The starting design was a nanobody (VHH) of 122 residues, set against a DUF7668 domain-containing protein from an unclassified Emticicia. All structures and outcomes here were computed, and none rests on a binding measurement.

Target: MKKNNIEKILKKVVEYLTDGNYNLVYENDKNKRLSIAEIETAIKEYNGTISFPPNNAFDNFYDYNDESSNENFIEFNLWFDNSESDLTLSITIYETGEYSIEDIHVL

Starting design: QVQLVETGGGLVQAGGSLRLSCAASGNDFKFRVMGWYRQAPGKQRELVAAIKVTGLPKYADSVQGRFTISRDNAKNAVYLQMNSLTPEDTAVYFCNAREWDLSRRRELIDYWGQGTQVTVSS

Predicted structure:
Amino acid sequence: MKKNNIEKILKKVVEYLTDGNYNLVYENDKNKRLSIAEIETAIKEYNGTISFPPNNAFDNFYDYNDESSNENFIEFNLWFDNSESDLTLSITIYETGEYSIEDIHVL
Amino acid sequence: QVQLVETGGGLVQAGGSLRLSCAASGNDFKFRVMGWYRQAPGKQRELVAAIKVTGLPKYADSVQGRFTISRDNAKNAVYLQMNSLTPEDTAVYFCNAREWDLSRRRELIDYWGQGTQVTVSS
Repeated sequence: MKKNNIEKILKKVVEYLTDGNYNLVYENDKNKRLSIAEIETAIKEYNGTISFPPNNAFDNFYDYNDESSNENFIEFNLWFDNSESDLTLSITIYETGEYSIEDIHVL
Repeated sequence: QVQLVETGGGLVQAGGSLRLSCAASGNDFKFRVMGWYRQAPGKQRELVAAIKVTGLPKYADSVQGRFTISRDNAKNAVYLQMNSLTPEDTAVYFCNAREWDLSRRRELIDYWGQGTQVTVSS
């Protein structure tokens, strides 16, 4: 999957998280591994206030798959107080534009 | 089978520096987390520093500002620069790596090195 396609979906998910739209994050999650409450708790219990990253931050995800894959497991650090944090979103992004949240955690 | 090989341990005077290195054998593993733990005689193994594949480090309070962790994702290697060493830093240092079970994406598999001795004399 090409990097720009991954960034498009990742931006959408991070926007939902930043706006506190945990219901939308959950409703659009293909596999629903985490509950709405687990997603909300992961964000709200982390120290600071979640903030939307600068656009160039979306270039800085780690992709466990390659460009030829039609589903890519990636990790992206969420931002708090306008700074990159160690709270990581682990997410699978599908070529269809769907996603599955695998985990949100520090380690 | 992954094997972690530590190098760079040894004897150093207080105030000195050491650089630990750890590399994983094999080319197919992408570790989510690599890091260093230490264990002094009669004590529990404790985290020293860890770094995610995304590059952000975490440090134990006792080493913050003195130690710097870094990693090379292409080489599956992790490094620990240890500055301003004190006798309290004397321990066996263990390399740790964690990988995602990509078939399940919910399980972490831990790998450990055999350890390298760091001794800081006063």

Numbering is sequential along each chain, with no antibody scheme, and mutations always refer to the binder. The nanobody lay across several target strands and their neighbouring loops. In CDR1, K30 rested on target Y62 and Y64, and R32 formed a salt bridge with target E75. CDR2 stretched from target Y62 past N77 to the E84–D86 loop and the terminal L107. In CDR3, W100 covered target Y64, F73 and H105, while R105 paired with target E102.

Trial 1 added K30L and L56F, which were predicted to tighten binding. F56 stayed against target E84, S85 and D86 but left N77, which now hydrogen-bonded to binder K52. L30 kept none of the lysine's contacts with target Y62 and Y64. A broad ring may suit the loop's surface, though the mutations were not tested separately. This variant became the current lead.

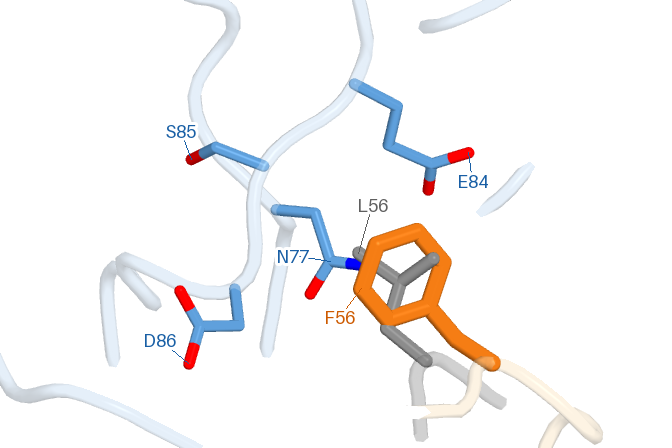
L56F beside target N77, E84, S85 and D86, with the old side chain gray, the new one orange and target residues blue. The close-ups each come from a single predicted structure, whose polar contacts are dashed; a bond that most other predictions lack is treated as absent in the text.

Following V53I and W100R in trial 2, the target was expected to be bound far worse than by the current lead. V53 had rested on target Y62, and W100 had spanned target Y64, F73, E75, S90 and H105. The variant could not be placed reliably, so there were no new contacts to read. One possibility is that a second arginine was unwelcome with binder R32 already at target E75.

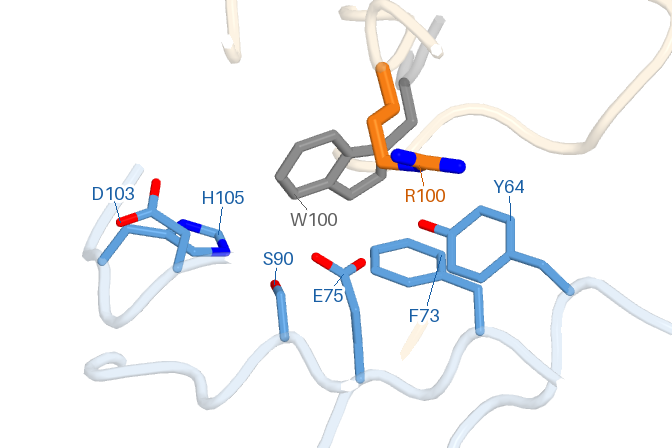
W100R among target Y64, F73, E75, S90, D103 and H105.

Trial 3 set F56Y, L102D and R106P against the current lead, and the predicted advantage lay heavily with the lead. No dependable complex emerged. Aspartate replaced a leucine that had lain against target Y64, and proline, which restricts the backbone, replaced an arginine close to the like charge of target R33. The cost could not be divided among the three.

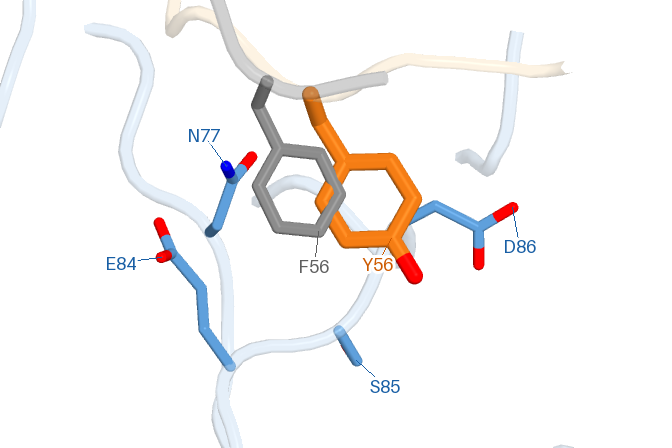
F56Y next to target N77 and E84–D86.

In trial 4, grafting on R32F, T54V and R105S greatly loosened the modelled grip, leaving the binding position uncertain. The two arginines had formed salt bridges, R32 with target E75 and R105 with target E71, and T54 had touched target Y62. Removing two positive charges from an acidic surface, with nothing to replace them, may have been too much.

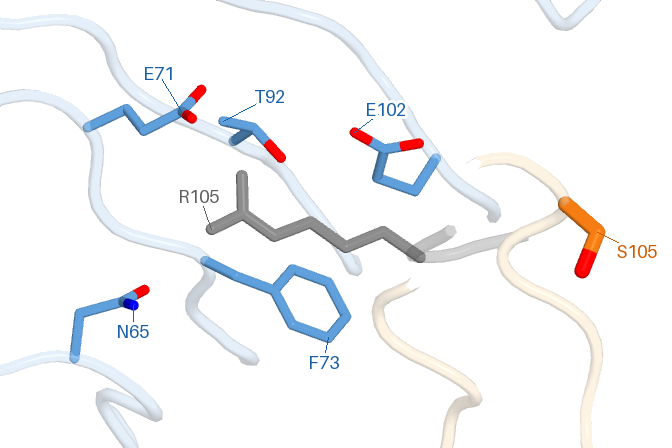
R105S near target E71, F73 and E102, with the variant overlaid on the earlier design's pose.

Adding K52R, R104M and R106N in trial 5 was predicted to make binding much weaker. K52 had hydrogen-bonded to target N77 and T88, while the two arginines had lain near target R33. Arginine's larger tip might fit poorly at position 52, but with no trustworthy arrangement of the variant this remained a guess.

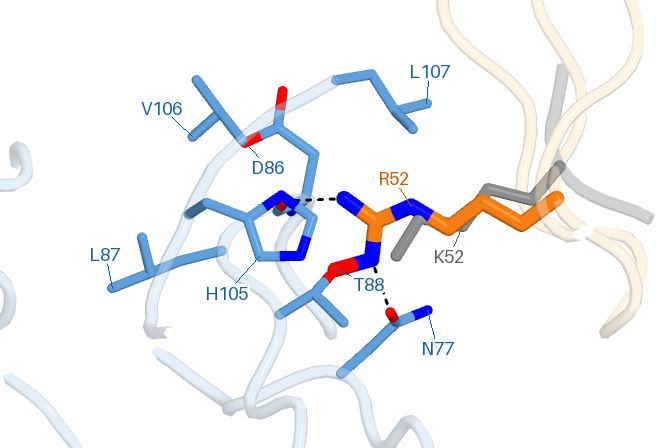
K52R among target N77, D86, T88, H105 and L107.

Following R32V, V33L and W100R in trial 6, the target was predicted to be held better. V32 gave up the salt bridge to target E75 and settled against Y64. R100 took over that bridge while keeping contact with target Y64 and F73. L33, like the valine, only grazed target L107, whose backbone gained a hydrogen bond from binder K58. The contrast with trial 2 suggested that E75 is best served by one arginine, although the accompanying mutations differed too. All three were carried into the current lead.

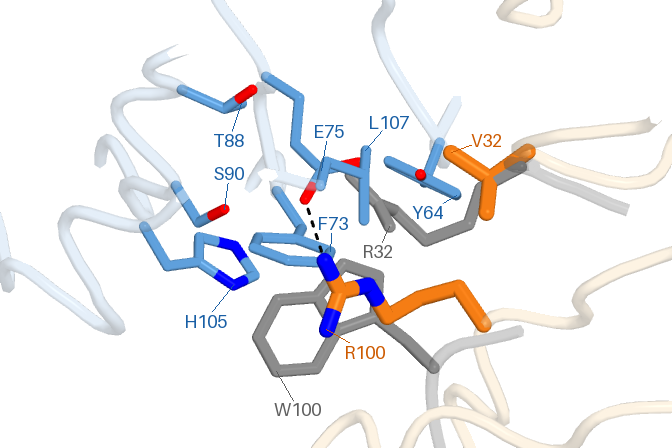
W100R and R32V near target Y64, F73, E75 and L107.

Trial 7 compared L30I, F56Y and L108N with the current lead, which came out far ahead in computed binding. Y56 gained a hydrogen bond to the backbone of target E84, and I30 still brushed target Y62. However, N108 made less contact with target L107 than leucine had, and binder K58 lost its bond to the L107 backbone. The new bond perhaps could not repay those losses.

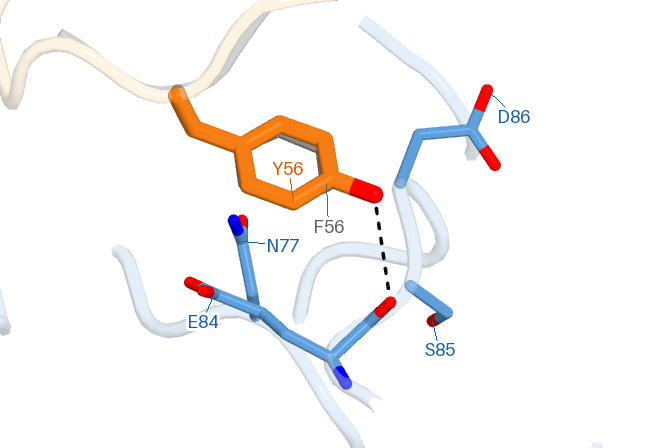
F56Y alongside target N77, E84, S85 and D86.

Grafting L33G, T54V and R100V onto the current lead in trial 8 sharply weakened its predicted hold, and no credible complex was found. Valine at 100 could not form arginine's salt bridge with target E75, and was probably too short to cover Y64 and F73. The light contact of L33 with target L107 and that of T54 with target Y62 were also put at risk.

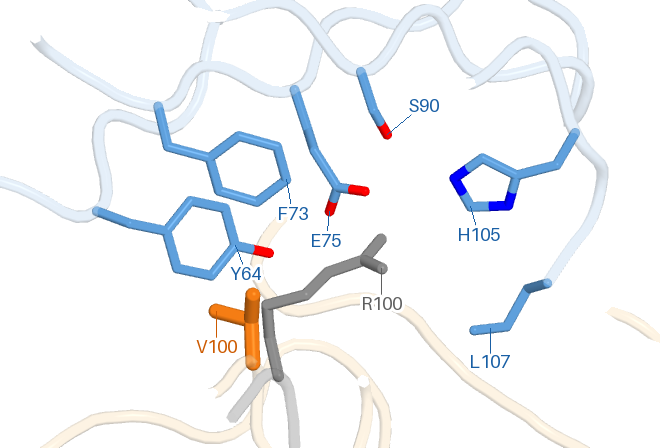
R100V facing target Y64, F73 and E75.

Trial 9 added L30K and K52D, and binding was expected to be much weaker. The first restored the original lysine near target Y62. The second reversed a charge that had bonded to target N77 and T88. The variant had no well-defined placement, so neither mutation could be singled out.

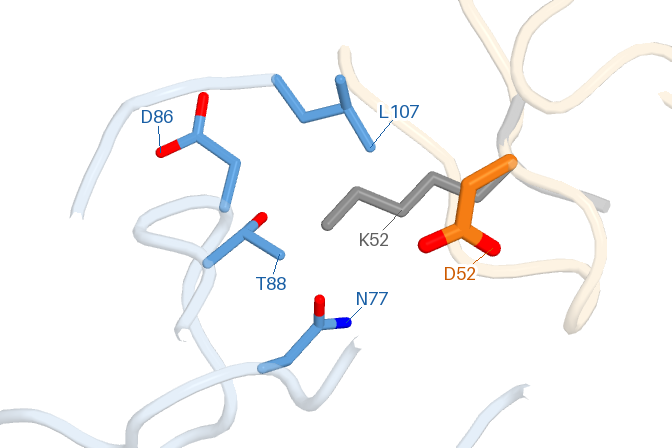
K52D near target N77, D86, T88 and L107, with the variant superposed on the earlier design's pose.

Following K52D and R98K in trial 10, predicted binding fell far below that of the current lead, again without a reliable structure. R98 had only skimmed target L107, and lysine kept its charge. As in trial 9, the aspartate made the binder less positive, which may matter opposite so many acidic residues.

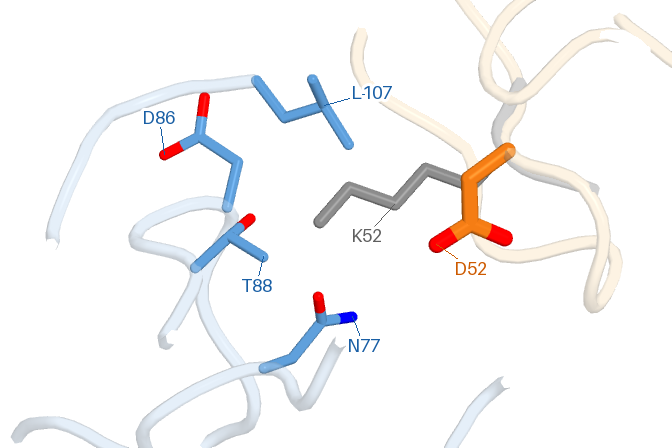
K52D and target N77, D86, T88 and L107, shown by laying the variant onto the earlier design's pose.

Trial 11 matched L33Y, V53T and K58F against the current lead, and the prediction strongly favored the lead. Y33 and F58 both lay against target L107, and T53 stayed on target Y62. Yet phenylalanine could form neither the salt bridge to target D86 nor the hydrogen bond to the L107 backbone, and binder K52 and L108 lost touch with L107. Aromatic bulk seemed a poor exchange for those interactions.

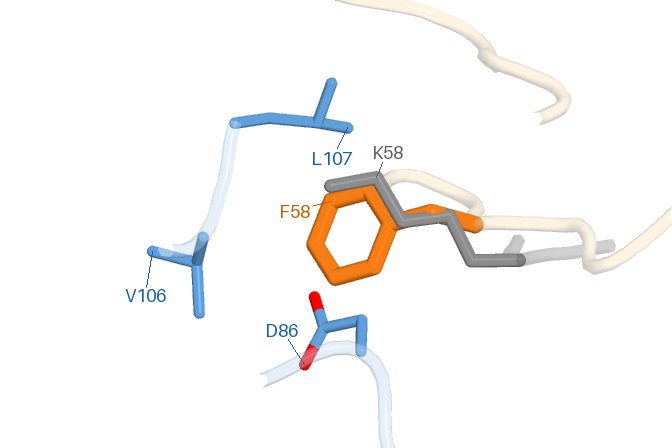
K58F beside target D86, V106 and L107.

In trial 12, grafting on F56H, L102F and R106H loosened the computed grip severely. The replaced residues had met the target's E84–D86 loop, Y64 and, faintly, E102, respectively. The variant's position was too uncertain to show what the three new rings did.

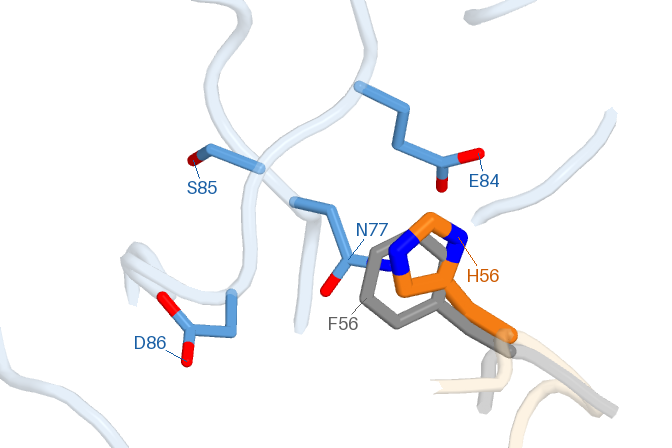
F56H next to target N77 and the E84–D86 loop.

Adding L30F, V53I and R106S in trial 13 was predicted to weaken binding greatly. F30 brushed target Y62 and Y64, I53 remained on Y62, and S106 made only faint contacts with target R33, E102 and D103. Elsewhere, binder R100 gained a hydrogen bond to target S90, while binder K58 lost its bond to target L107. These modest shifts did not explain so large a drop.

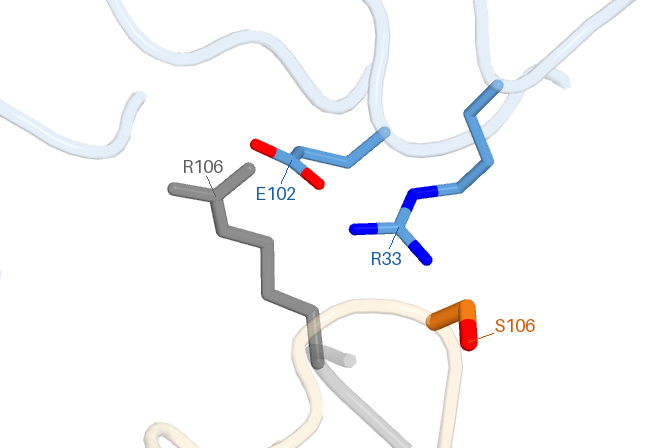
R106S near target R33 and E102, with the old binder laid onto the new pose.

Following L33F, L102Y and R106N in trial 14, the target was expected to be bound much less well, and no convincing complex formed in the model. Larger rings replaced the leucines beside target L107 and Y64, and a positive charge near target E102 disappeared. Crowding was plausible but could not be confirmed.

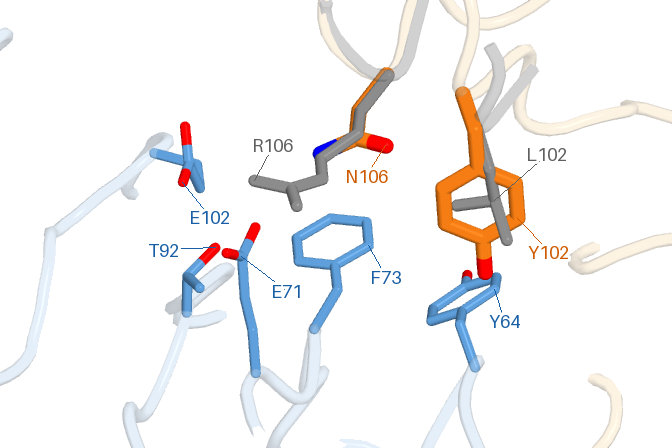
R106N and L102Y near target Y64, F73 and E102, with the variant overlaid on the earlier design's pose.

Trial 15 weighed V32S and R98L against the current lead, and the predicted advantage went to the lead. S32 hydrogen-bonded to target Y64 where valine had made nonpolar contact, and L98 touched target L107 as lightly as arginine had. Either the loss of nonpolar packing or the loss of charge could have been responsible.

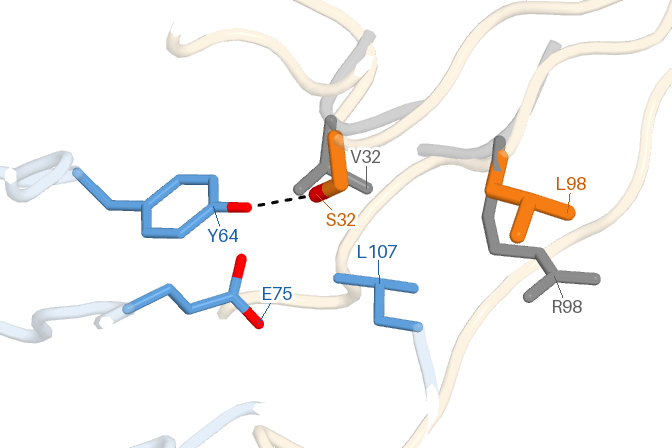
V32S and R98L with target Y64, E75 and L107.

Grafting on L30I, F56Y and L108I in trial 16 left the modelled grip far looser. As in trial 7, I30 grazed target Y62, Y56 bonded to the backbone of target E84, residue 108 retained little contact with target L107, and binder K58 lost its bond there. A hydrophobic residue at 108 did not rescue the combination, so asparagine's polarity was unlikely to be the whole earlier explanation.

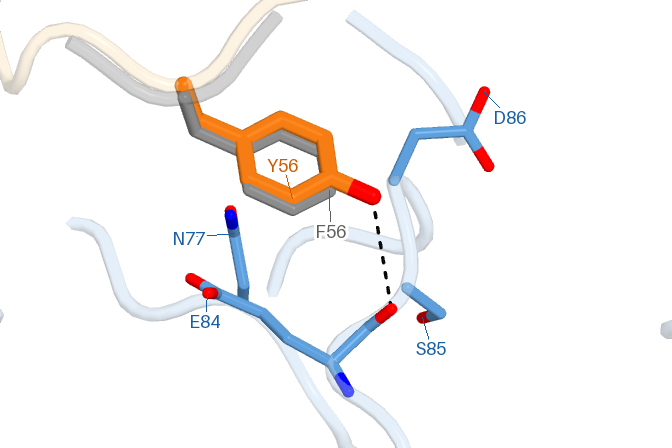
F56Y shown with target N77, E84, S85 and D86.

Trial 17 added T54S and L102F, which were expected to make binding far weaker. S54, lacking threonine's methyl group, no longer held against target Y62. F102 reached target F73 as well as Y64, but binder R100 lost its contact with Y64. The ring may have gained its place at the arginine's expense.

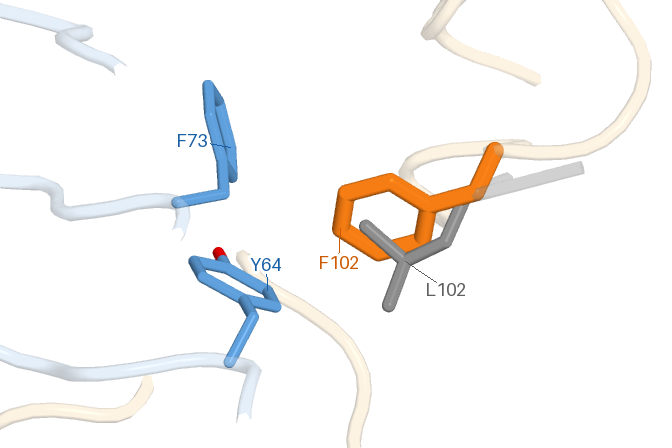
L102F beside target Y64 and F73.

Following K52D, V53I and E99R in trial 18, the target was predicted to be bound better than by the current lead. D52 kept a hydrogen bond to target N77 but lost T88 and L107, I53 stayed on target Y62, and R99 made no lasting contact. Binder L30 closed onto target Y62, V32 shifted from target Y64 to E75, and T54 moved from target Y62 to F61. Unlike in trials 9 and 10, K52D came with a change that offset its charge. This may explain the difference, though the contacts did not establish it. The variant became the current lead.

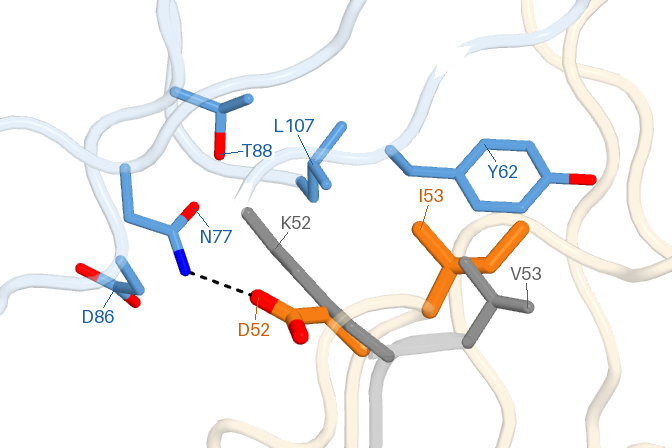
K52D and V53I among target Y62, N77, D86, T88 and L107.

Trial 19 set K58F and R106Y against the current lead, which was far superior in predicted binding. The nanobody adopted a different pose. F58 lay on target N5, I9, T96 and G97, away from the lysine's partners D86 and L107, and Y106 kept no steady contact where arginine had met target E102. The two basic residues may have helped fix the binder's orientation.

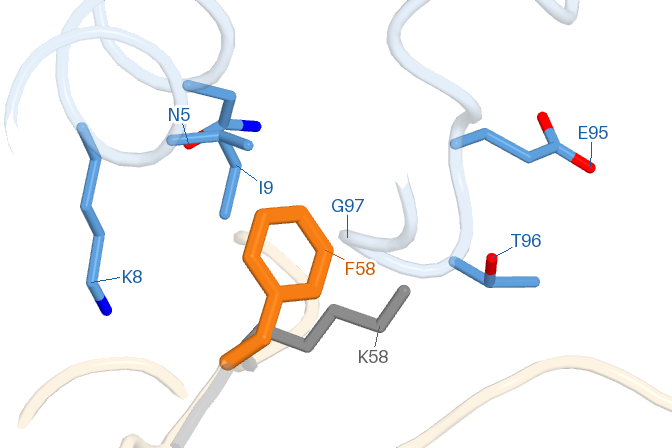
K58F near target N5, I9, T96 and G97, with the old binder laid onto the new pose.

The best design overall came from trial 18 and carried K30L, R32V, V33L, K52D, V53I, L56F, E99R and W100R. It was predicted to bind far better than the starting design, with a confidently modelled interface.

Final design: QVQLVETGGGLVQAGGSLRLSCAASGNDFLFVLMGWYRQAPGKQRELVAAIDITGFPKYADSVQGRFTISRDNAKNAVYLQMNSLTPEDTAVYFCNARRRDLSRRRELIDYWGQGTQVTVSS

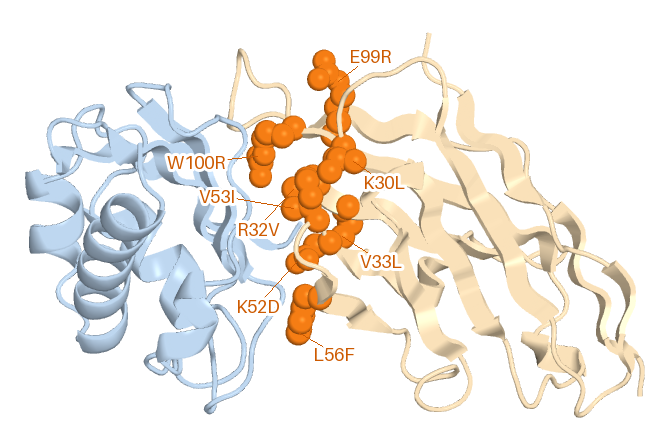
The whole final complex, with the target pale blue, the binder pale orange and side chains that differ from the start as orange spheres.

For this target, the predictions favor aliphatic side chains on its aromatic patch and positive charges at its acidic residues. Binder L30 and I53 covered target Y62, T54 met target F61, and L102 lay on target Y64 and F73. Arginine at 100 shared those two rings while bonding to target E75 and S90, with a small nonpolar valine at 32. On the other side, the predictions favor phenylalanine at 56 against the target's E84–D86 loop, leucine at 33 against target L107, and lysine at 58 linking target D86 to the L107 backbone. Position 52 bonded to target N77 as either lysine or aspartate, but aspartate was favored only alongside V53I and E99R. R106, next to target E102, appears worth keeping.

The predictions argue against aromatic rings at 33, 58 and 102, tyrosine or histidine at 56, replacing T54, leaving target E75 without an arginine, and reducing the binder's positive charge without compensation. Every trial changed several residues, so these preferences are inferences from combinations, and W100R, V53I and K52D each fared differently depending on the mutations that came with them.